# Shaping a nanobody against a Lysobacter MmcQ/YjbR protein

The target is an MmcQ/YjbR family DNA-binding protein from Lysobacter enzymogenes, or possibly one domain of it.

Target sequence: MDTTALKKFCRSYPGAEEKLHGAPSNILVYSVGGKFFAYFKTSEPERWRFSFRAGSDRFLELTGMPGIKPARFMGRHHWVTVVDVRQLPADYLRELVDWSYRRALGNLSRKRQAEALHEASEAVRARLTPVAPPKARPRLLAPSRFAHRAGGRS

Starting nanobody: QVQLVESGGRLVQTGGSLRLSCAASGDTFGVSSMGWFRQAPGKEREFVAAINLNSGSTYYADSVAGRFTISRDNAKNTVALQMNSLKPEDTAIYYCAAAKNRYGGPGITYWGQGTQVTVSS

Folding the sequences together gives this model.
Amino acid sequence: MDTTALKKFCRSYPGAEEKLHGAPSNILVYSVGGKFFAYFKTSEPERWRFSFRAGSDRFLELTGMPGIKPARFMGRHHWVTVVDVRQLPADYLRELVDWSYRRALGNLSRKRQAEALHEASEAVRARLTPVAPPKARPRLLAPSRFAHRAGGRS
Amino acid sequence: QVQLVESGGRLVQTGGSLRLSCAASGDTFGVSSMGWFRQAPGKEREFVAAINLNSGSTYYADSVAGRFTISRDNAKNTVALQMNSLKPEDTAIYYCAAAKNRYGGPGITYWGQGTQVTVSS
Repeated sequence: MDTTALKKFCRSYPGAEEKLHGAPSNILVYSVGGKFFAYFKTSEPERWRFSFRAGSDRFLELTGMPGIKPARFMGRHHWVTVVDVRQLPADYLRELVDWSYRRALGNLSRKRQAEALHEASEAVRARLTPVAPPKARPRLLAPSRFAHRAGGRS
Repeated sequence: QVQLVESGGRLVQTGGSLRLSCAASGDTFGVSSMGWFRQAPGKEREFVAAINLNSGSTYYADSVAGRFTISRDNAKNTVALQMNSLKPEDTAIYYCAAAKNRYGGPGITYWGQGTQVTVSS
């Protein structure tokens, strides 16, 4: 899938908005309800590199593949960059972007999720079921709870 | 199933250094990447460092670049994280992870139990 086809695919998502951000980020962003799910770099030397959220369960797998690396500034949040989108099978890339879109929906309230999916068919809504954000670690559980083998409190 | 054994987490002072180690065992055929993630109290798990076991390519989160170094050991499927110039913000449970690539299908990521790193002021 080339860059033109991928832009069209990203625009096809229910409630998707496309917005060009100039300097300093220089990105063409795709969002749903103000939540980013994908972007292209628009400036050299990285022009048309494509980024999306992979999630913690796929991040290490994807960044181990040729031409996929942690996204700049967003890698700690498990975003990845595909250097050349033409090097990936189109169906595989669609699956990955689907997950990123569903994860962005998960950052919206249930009301706003319904608004974004309002005109989608039942089949599309089933495929694009929101993915909930991961839970934060509780603050009350002190780090010493995970005692090392040699030095634990027990 | 892949088992990950982590070691090296402890209490250290700001500016200090610490080395974490992780070994993968069990069904390790096809493990192509290993890495480190961390989770501080009240925060989501975040990426720290990764290494591709085939190419040797390494990646780092911006917050640790230049301070942390991931490397593979001579032993197969073993990685280390050298952490220098430690800051209180580095206090977290550090998890080792290993991944098998599944081109065109769902991948598999295995997680260790975690080792606590505490950086005091």

The site centers on a target helix bearing L60, E61, T63 and G64, with a neighboring strand, several loops and a second helix bearing Y92. Numbering runs sequentially along each chain and follows no antibody scheme. Every structure and binding effect described here is computed, not measured.

Each variant is built from and compared with the reference, the best design so far, which is initially the starting nanobody. Mutated positions always belong to the binder.

## 1. Positions 33, 97 and 106

The mutations are S to G at position 33, A to P at 97 and P to S at 106. In CDR1, S33 rests against target L60. In CDR3, A97 grazes L60, and P106 grazes target R58 and E61.

This variant is expected to be a much weaker binder. P97 now leans on L60, but G33 nearly loses it and S106 has no lasting contact. Removing a side chain at 33 and relocating a proline may unsettle both loops.

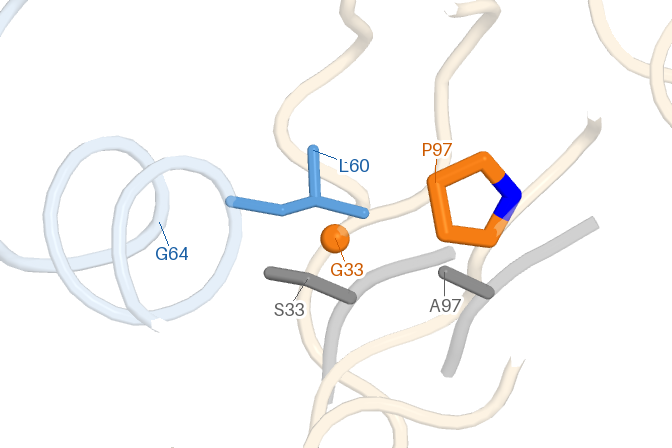
S33G and A97P near target L60 and G64, with old side chains gray, new ones orange and target residues blue. Throughout, dashed lines are the polar contacts of just the one model drawn; a bond that most other predictions lack is treated as absent in the text.

## 2. Positions 33 and 35

Here CDR1 receives S to T at position 33 and G to Y at 35. S33 lies against target L60, which G35 only brushes.

The calculation strongly disfavors the pair and finds no reliable binding pose. A tyrosine ring may not fit where glycine approaches L60, although the threonine could also contribute.

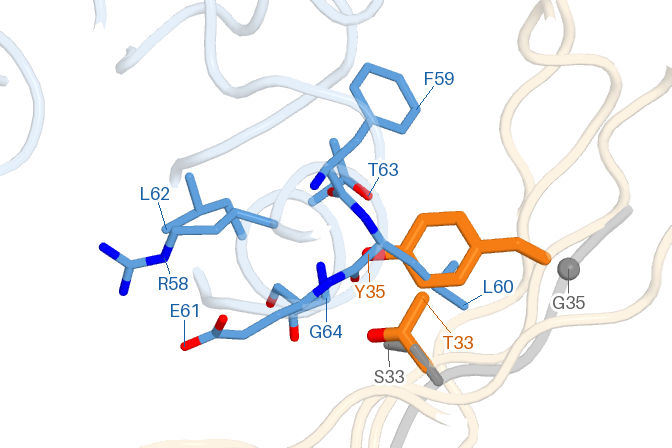
G35Y and S33T laid onto the earlier pose, beside target residues R58 through G64.

## 3. Positions 97, 104 and 109

CDR3 takes A to W at position 97, G to W at 104 and T to H at 109. A97 skims target L60, G104 skims target Y92, and T109 hydrogen-bonds to the target's D57 backbone.

By the model, binding is far less likely, and the binder cannot be placed with confidence. Crowding by the tryptophans and loss of the threonine hydroxyl are both plausible causes.

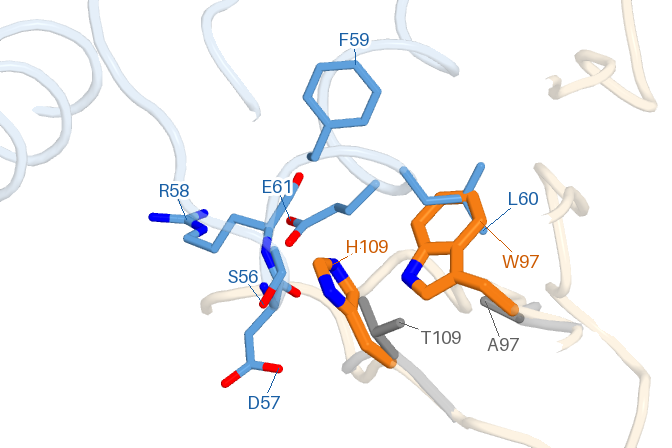
T109H and A97W laid onto the earlier pose, beside target residues S56 through E61.

## 4. Positions 106 and 107

The CDR3 mutations are P to L at position 106 and G to S at 107. P106 lightly meets target R58 and E61, while the G107 backbone hydrogen-bonds to E61.

The result is expected to be a weaker binder. S107 touches and hydrogen-bonds to E61, but L106 finds no stable partner. The original proline and glycine may support a turn that their replacements adopt less easily.

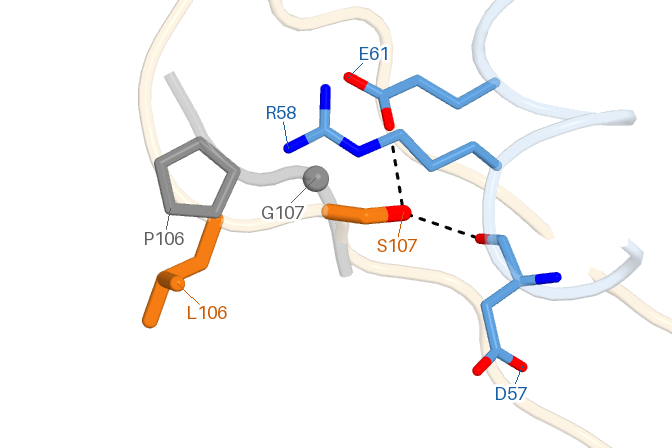
G107S and P106L near target D57, R58 and E61.

## 5. Positions 59 and 105

This variant makes Y to L at position 59, in CDR2, and G to R at 105, in CDR3. Y59 covers K69 and P70 on the target strand. G105 brushes target R58, E61 and Y92.

The calculation disfavors it. L59 trades K69 for target T63, and R105 holds no contact. Binder F47 also loses target P70, G75 and its backbone bond to R76, suggesting that the tyrosine helps seat the nearby framework.

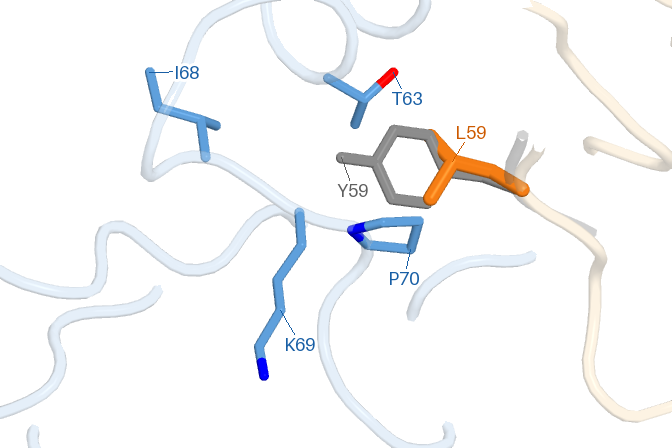
Y59L with target T63, I68, K69 and P70.

## 6. Positions 33 and 104

The mutations are S to Q at position 33 and G to R at 104. S33 sits against target L60, and G104 just reaches target Y92.

This variant is expected to be a stronger binder and becomes the reference, carrying both mutations forward. Q33 lies against target L60 and G64 and hydrogen-bonds to T63 and the L60 backbone, while binder Y59 gains T63. R104 has no consistent contact, so the likelier source of the gain is glutamine, whose amide can reach the helix's polar groups.

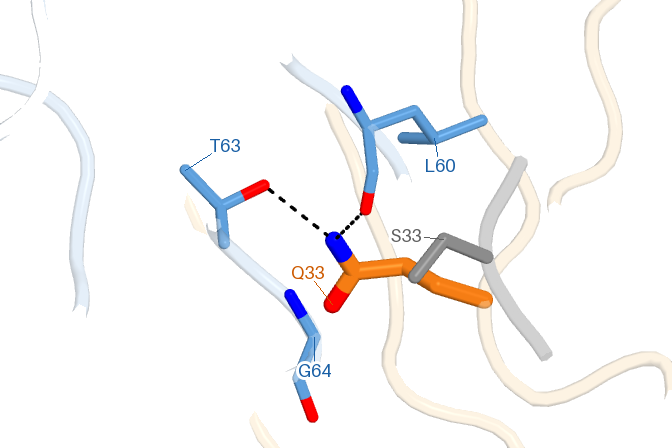
S33Q with target L60, T63 and G64.

## 7. Positions 59, 97 and 107

Next come Y to H at position 59, A to L at 97 and G to N at 107. Y59 spans target T63, K69 and P70, A97 grazes L60, and the G107 backbone bonds to E61.

The model rates binding far less likely and offers no dependable pose. Each of these positions has already changed in a disfavored variant, so any of them could be responsible.

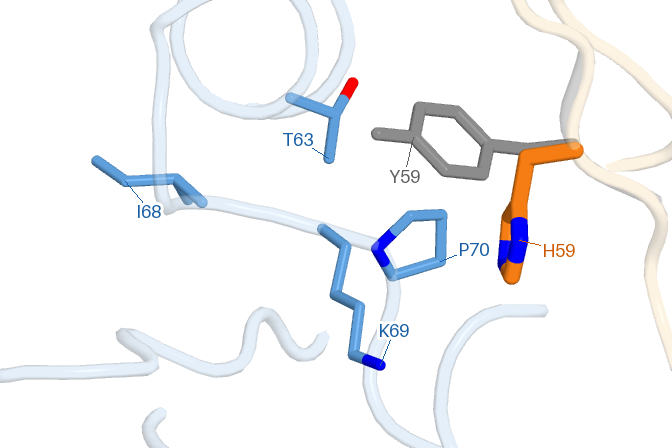
Y59H laid onto the earlier pose, near target T63, I68, K69 and P70.

## 8. Positions 32 and 55

This variant has S to N at position 32, in CDR1, and S to D at 55, in CDR2. Neither serine keeps contact with the target.

Predicted binding is essentially unchanged, and neither mutation is retained. N32 only skims target G64 and D55 stays unengaged, which probably leaves the interface much as it was.

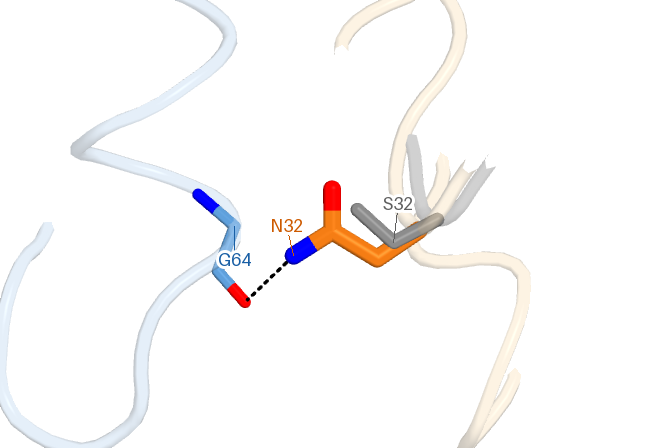
S32N near target G64.

## 9. Positions 32, 101 and 104

S to N at position 32 is now combined with N to S at 101 and R to G at 104. S32 and R104 lack steady partners, and N101, in CDR3, brushes target E61.

The calculation favors this variant, which becomes the reference with all three mutations. N32 hydrogen-bonds to the target's G64 backbone and S101 to its E61 backbone, while G104 grazes target P89 and Y92. Binder Y103 bonds to the target's Q87 backbone, and the G105 backbone to Y92. Q33 shifts its backbone partner from L60 to T63, and Y59 leaves T63.

N32 brought no gain alongside D55, so its bond may depend on CDR3 settling differently. No single mutation can take the credit.

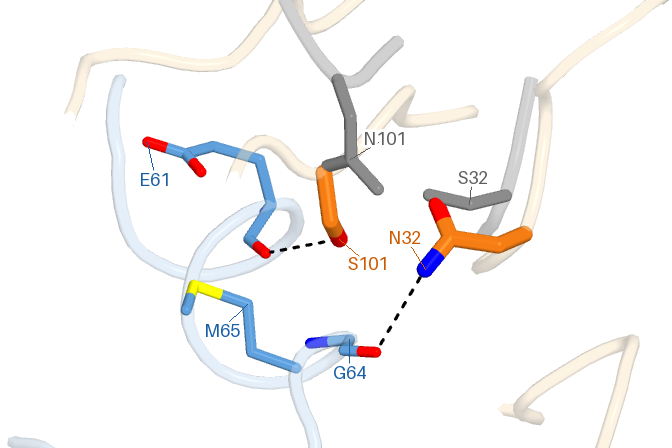
N101S and S32N with target E61, G64 and M65.

## 10. Positions 32 and 35

CDR1 receives N to S at position 32 and G to S at 35. N32 bonds to the target's G64 backbone, and G35 lightly meets target L60.

A much weaker binder is expected, with no trustworthy pose. Earlier designs dock with S32, so suspicion falls on position 35. Serine and tyrosine there both accompany loss of the pose, suggesting little room for any side chain.

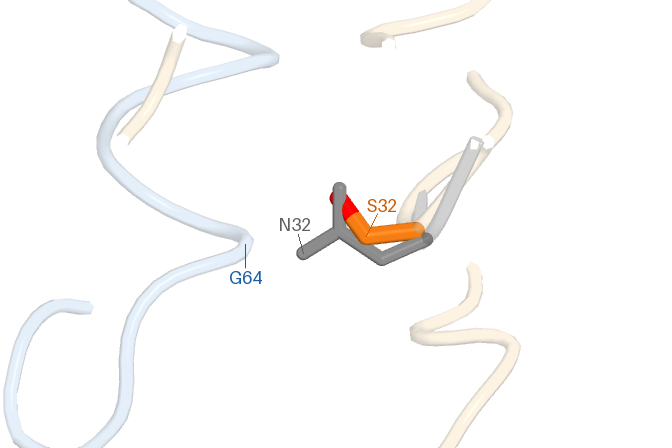
N32S laid onto the earlier pose, near target G64.

## 11. Positions 100 and 108

The CDR3 mutations are K to Q at position 100 and I to G at 108. Both original residues only graze target E61.

This variant is less likely to bind, by the model. Neither replacement holds a contact, N32 and S101 lose their bonds to the target backbone, and Y103 leaves target M65. Q33 regains its L60 bond and Y59 regains T63. The original residues may brace the loop, and lysine's positive charge may also suit E61.

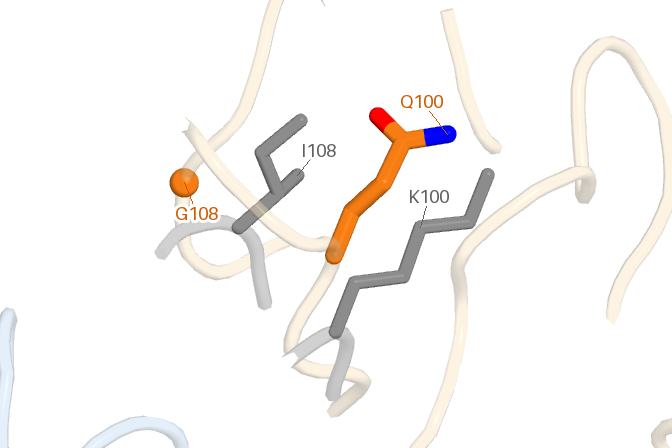
I108G and K100Q, with no target residue close enough to draw.

## 12. Positions 101 and 107

Here the mutations are S to F at position 101 and G to S at 107. S101 bonds to the backbone of target E61, and G107 bonds to E61 through its own backbone.

The calculation disfavors the combination. F101 rests on target M65, while S107 touches R58 and bonds to E61 and the D57 backbone. However, binder N32, Y103 and G105 lose their hydrogen bonds to G64, Q87 and Y92, respectively. The new contacts seem to come at the expense of the wider network.

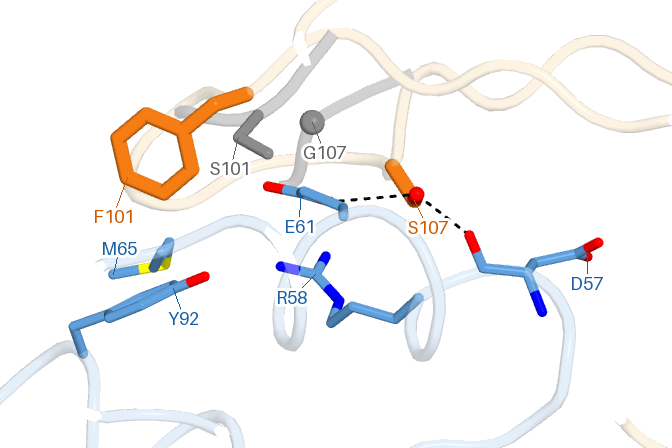
G107S and S101F near target D57, R58, E61, M65 and Y92, with the old binder laid onto the new pose.

## 13. Positions 104 and 107

This variant carries G to T at position 104 and G to R at 107. G104 skims target P89 and Y92, and the G107 backbone bonds to target E61.

It is expected to bind more weakly. T104 is unengaged. R107 lies against target R58 and E61 and forms a salt bridge with target E95, but brings its positive charge close to that of R58. Binder Y103 and G105 lose their hydrogen bonds, and P106 leaves R58. Repulsion and an altered turn may outweigh the salt bridge.

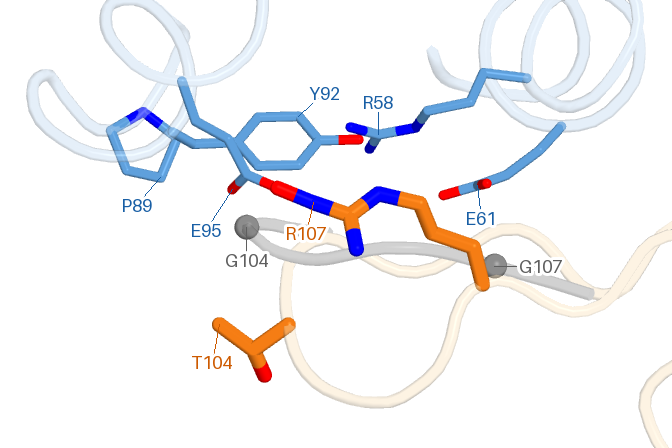
G107R and G104T with target R58, E61, P89, Y92 and E95.

## 14. Positions 98 and 105

CDR3 takes A to W at position 98 and G to W at 105. A98 brushes target L60, and the G105 backbone hydrogen-bonds to target Y92.

The calculation is indifferent, so the reference stands. W98 still only brushes L60, and W105 preserves the backbone bond. The rings probably point away from the interface, where bulk adds little.

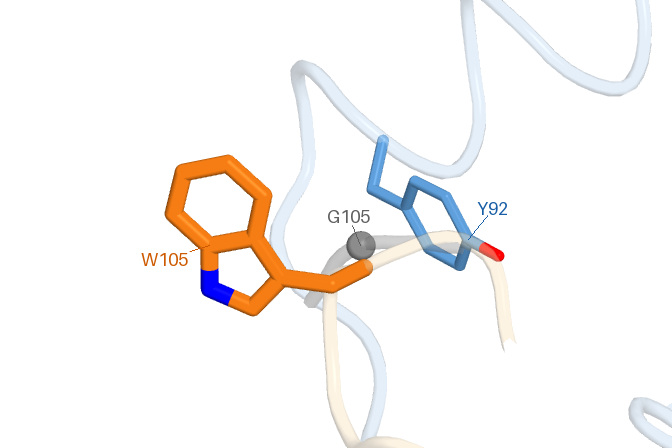
G105W beside target Y92.

## 15. Positions 52, 103 and 109

The mutations are N to F at position 52, in CDR2, Y to M at 103 and T to N at 109. These original residues hydrogen-bond to the target backbone at G64, Q87 and D57, respectively. Y103 also lies against target M65 and P89.

By the model, this variant is far less likely to bind, and no convincing pose emerges. Disturbing several polar anchors together probably explains the loss, though their shares cannot be separated.

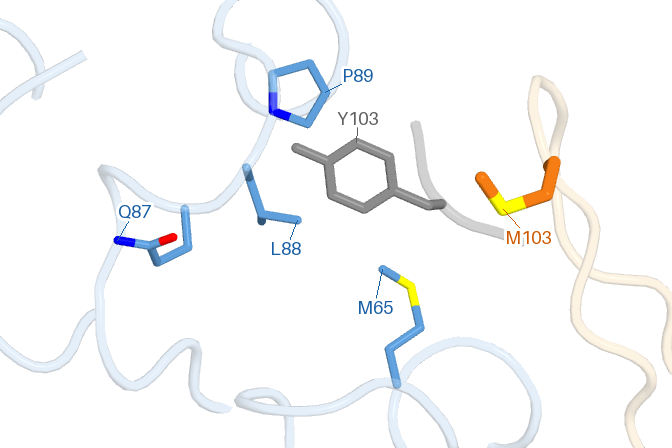
Y103M laid onto the earlier pose, near target M65, Q87, L88 and P89.

## The resulting design

The overall best is variant 9, which differs from the start by N32, Q33 and S101. It is expected to be a much stronger binder than the starting nanobody, and its interface is predicted with confidence.

Final sequence: QVQLVESGGRLVQTGGSLRLSCAASGDTFGVNQMGWFRQAPGKEREFVAAINLNSGSTYYADSVAGRFTISRDNAKNTVALQMNSLKPEDTAIYYCAAAKSRYGGPGITYWGQGTQVTVSS

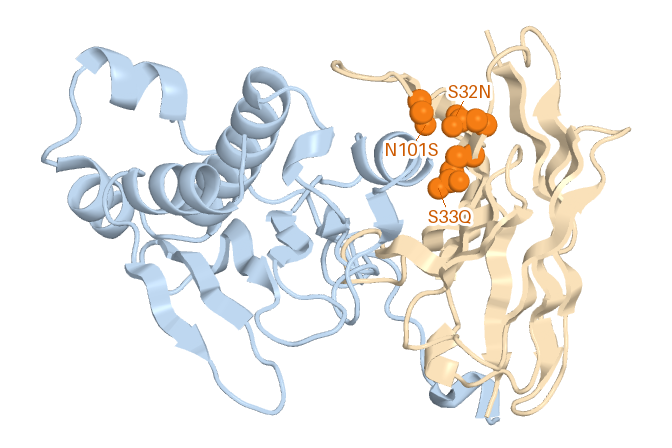
The whole final complex, with the target pale blue, the binder pale orange and side chains that differ from the start as orange spheres.

## What this target wants

The predictions favor neutral polar side chains that reach the target's backbone: binder N32 and N52 at G64, Q33 at T63, S101 at E61 and T109 at D57. They also favor keeping tyrosine at 59, over the target strand, and at 103, against target M65 and P89.

The binder framework, never mutated here, supplies a broad base. F37 and F47 meet target F59 and its surroundings, while Q39, G42 and K43 hydrogen-bond to target R137.

Although mutations were always tested in groups, the predictions favor keeping G35 and A97 near target L60, and retaining K100, G104, P106, G107 and I108 in CDR3. They argue against positive charge beside target R58, and against new contacts that cost the existing hydrogen-bond network.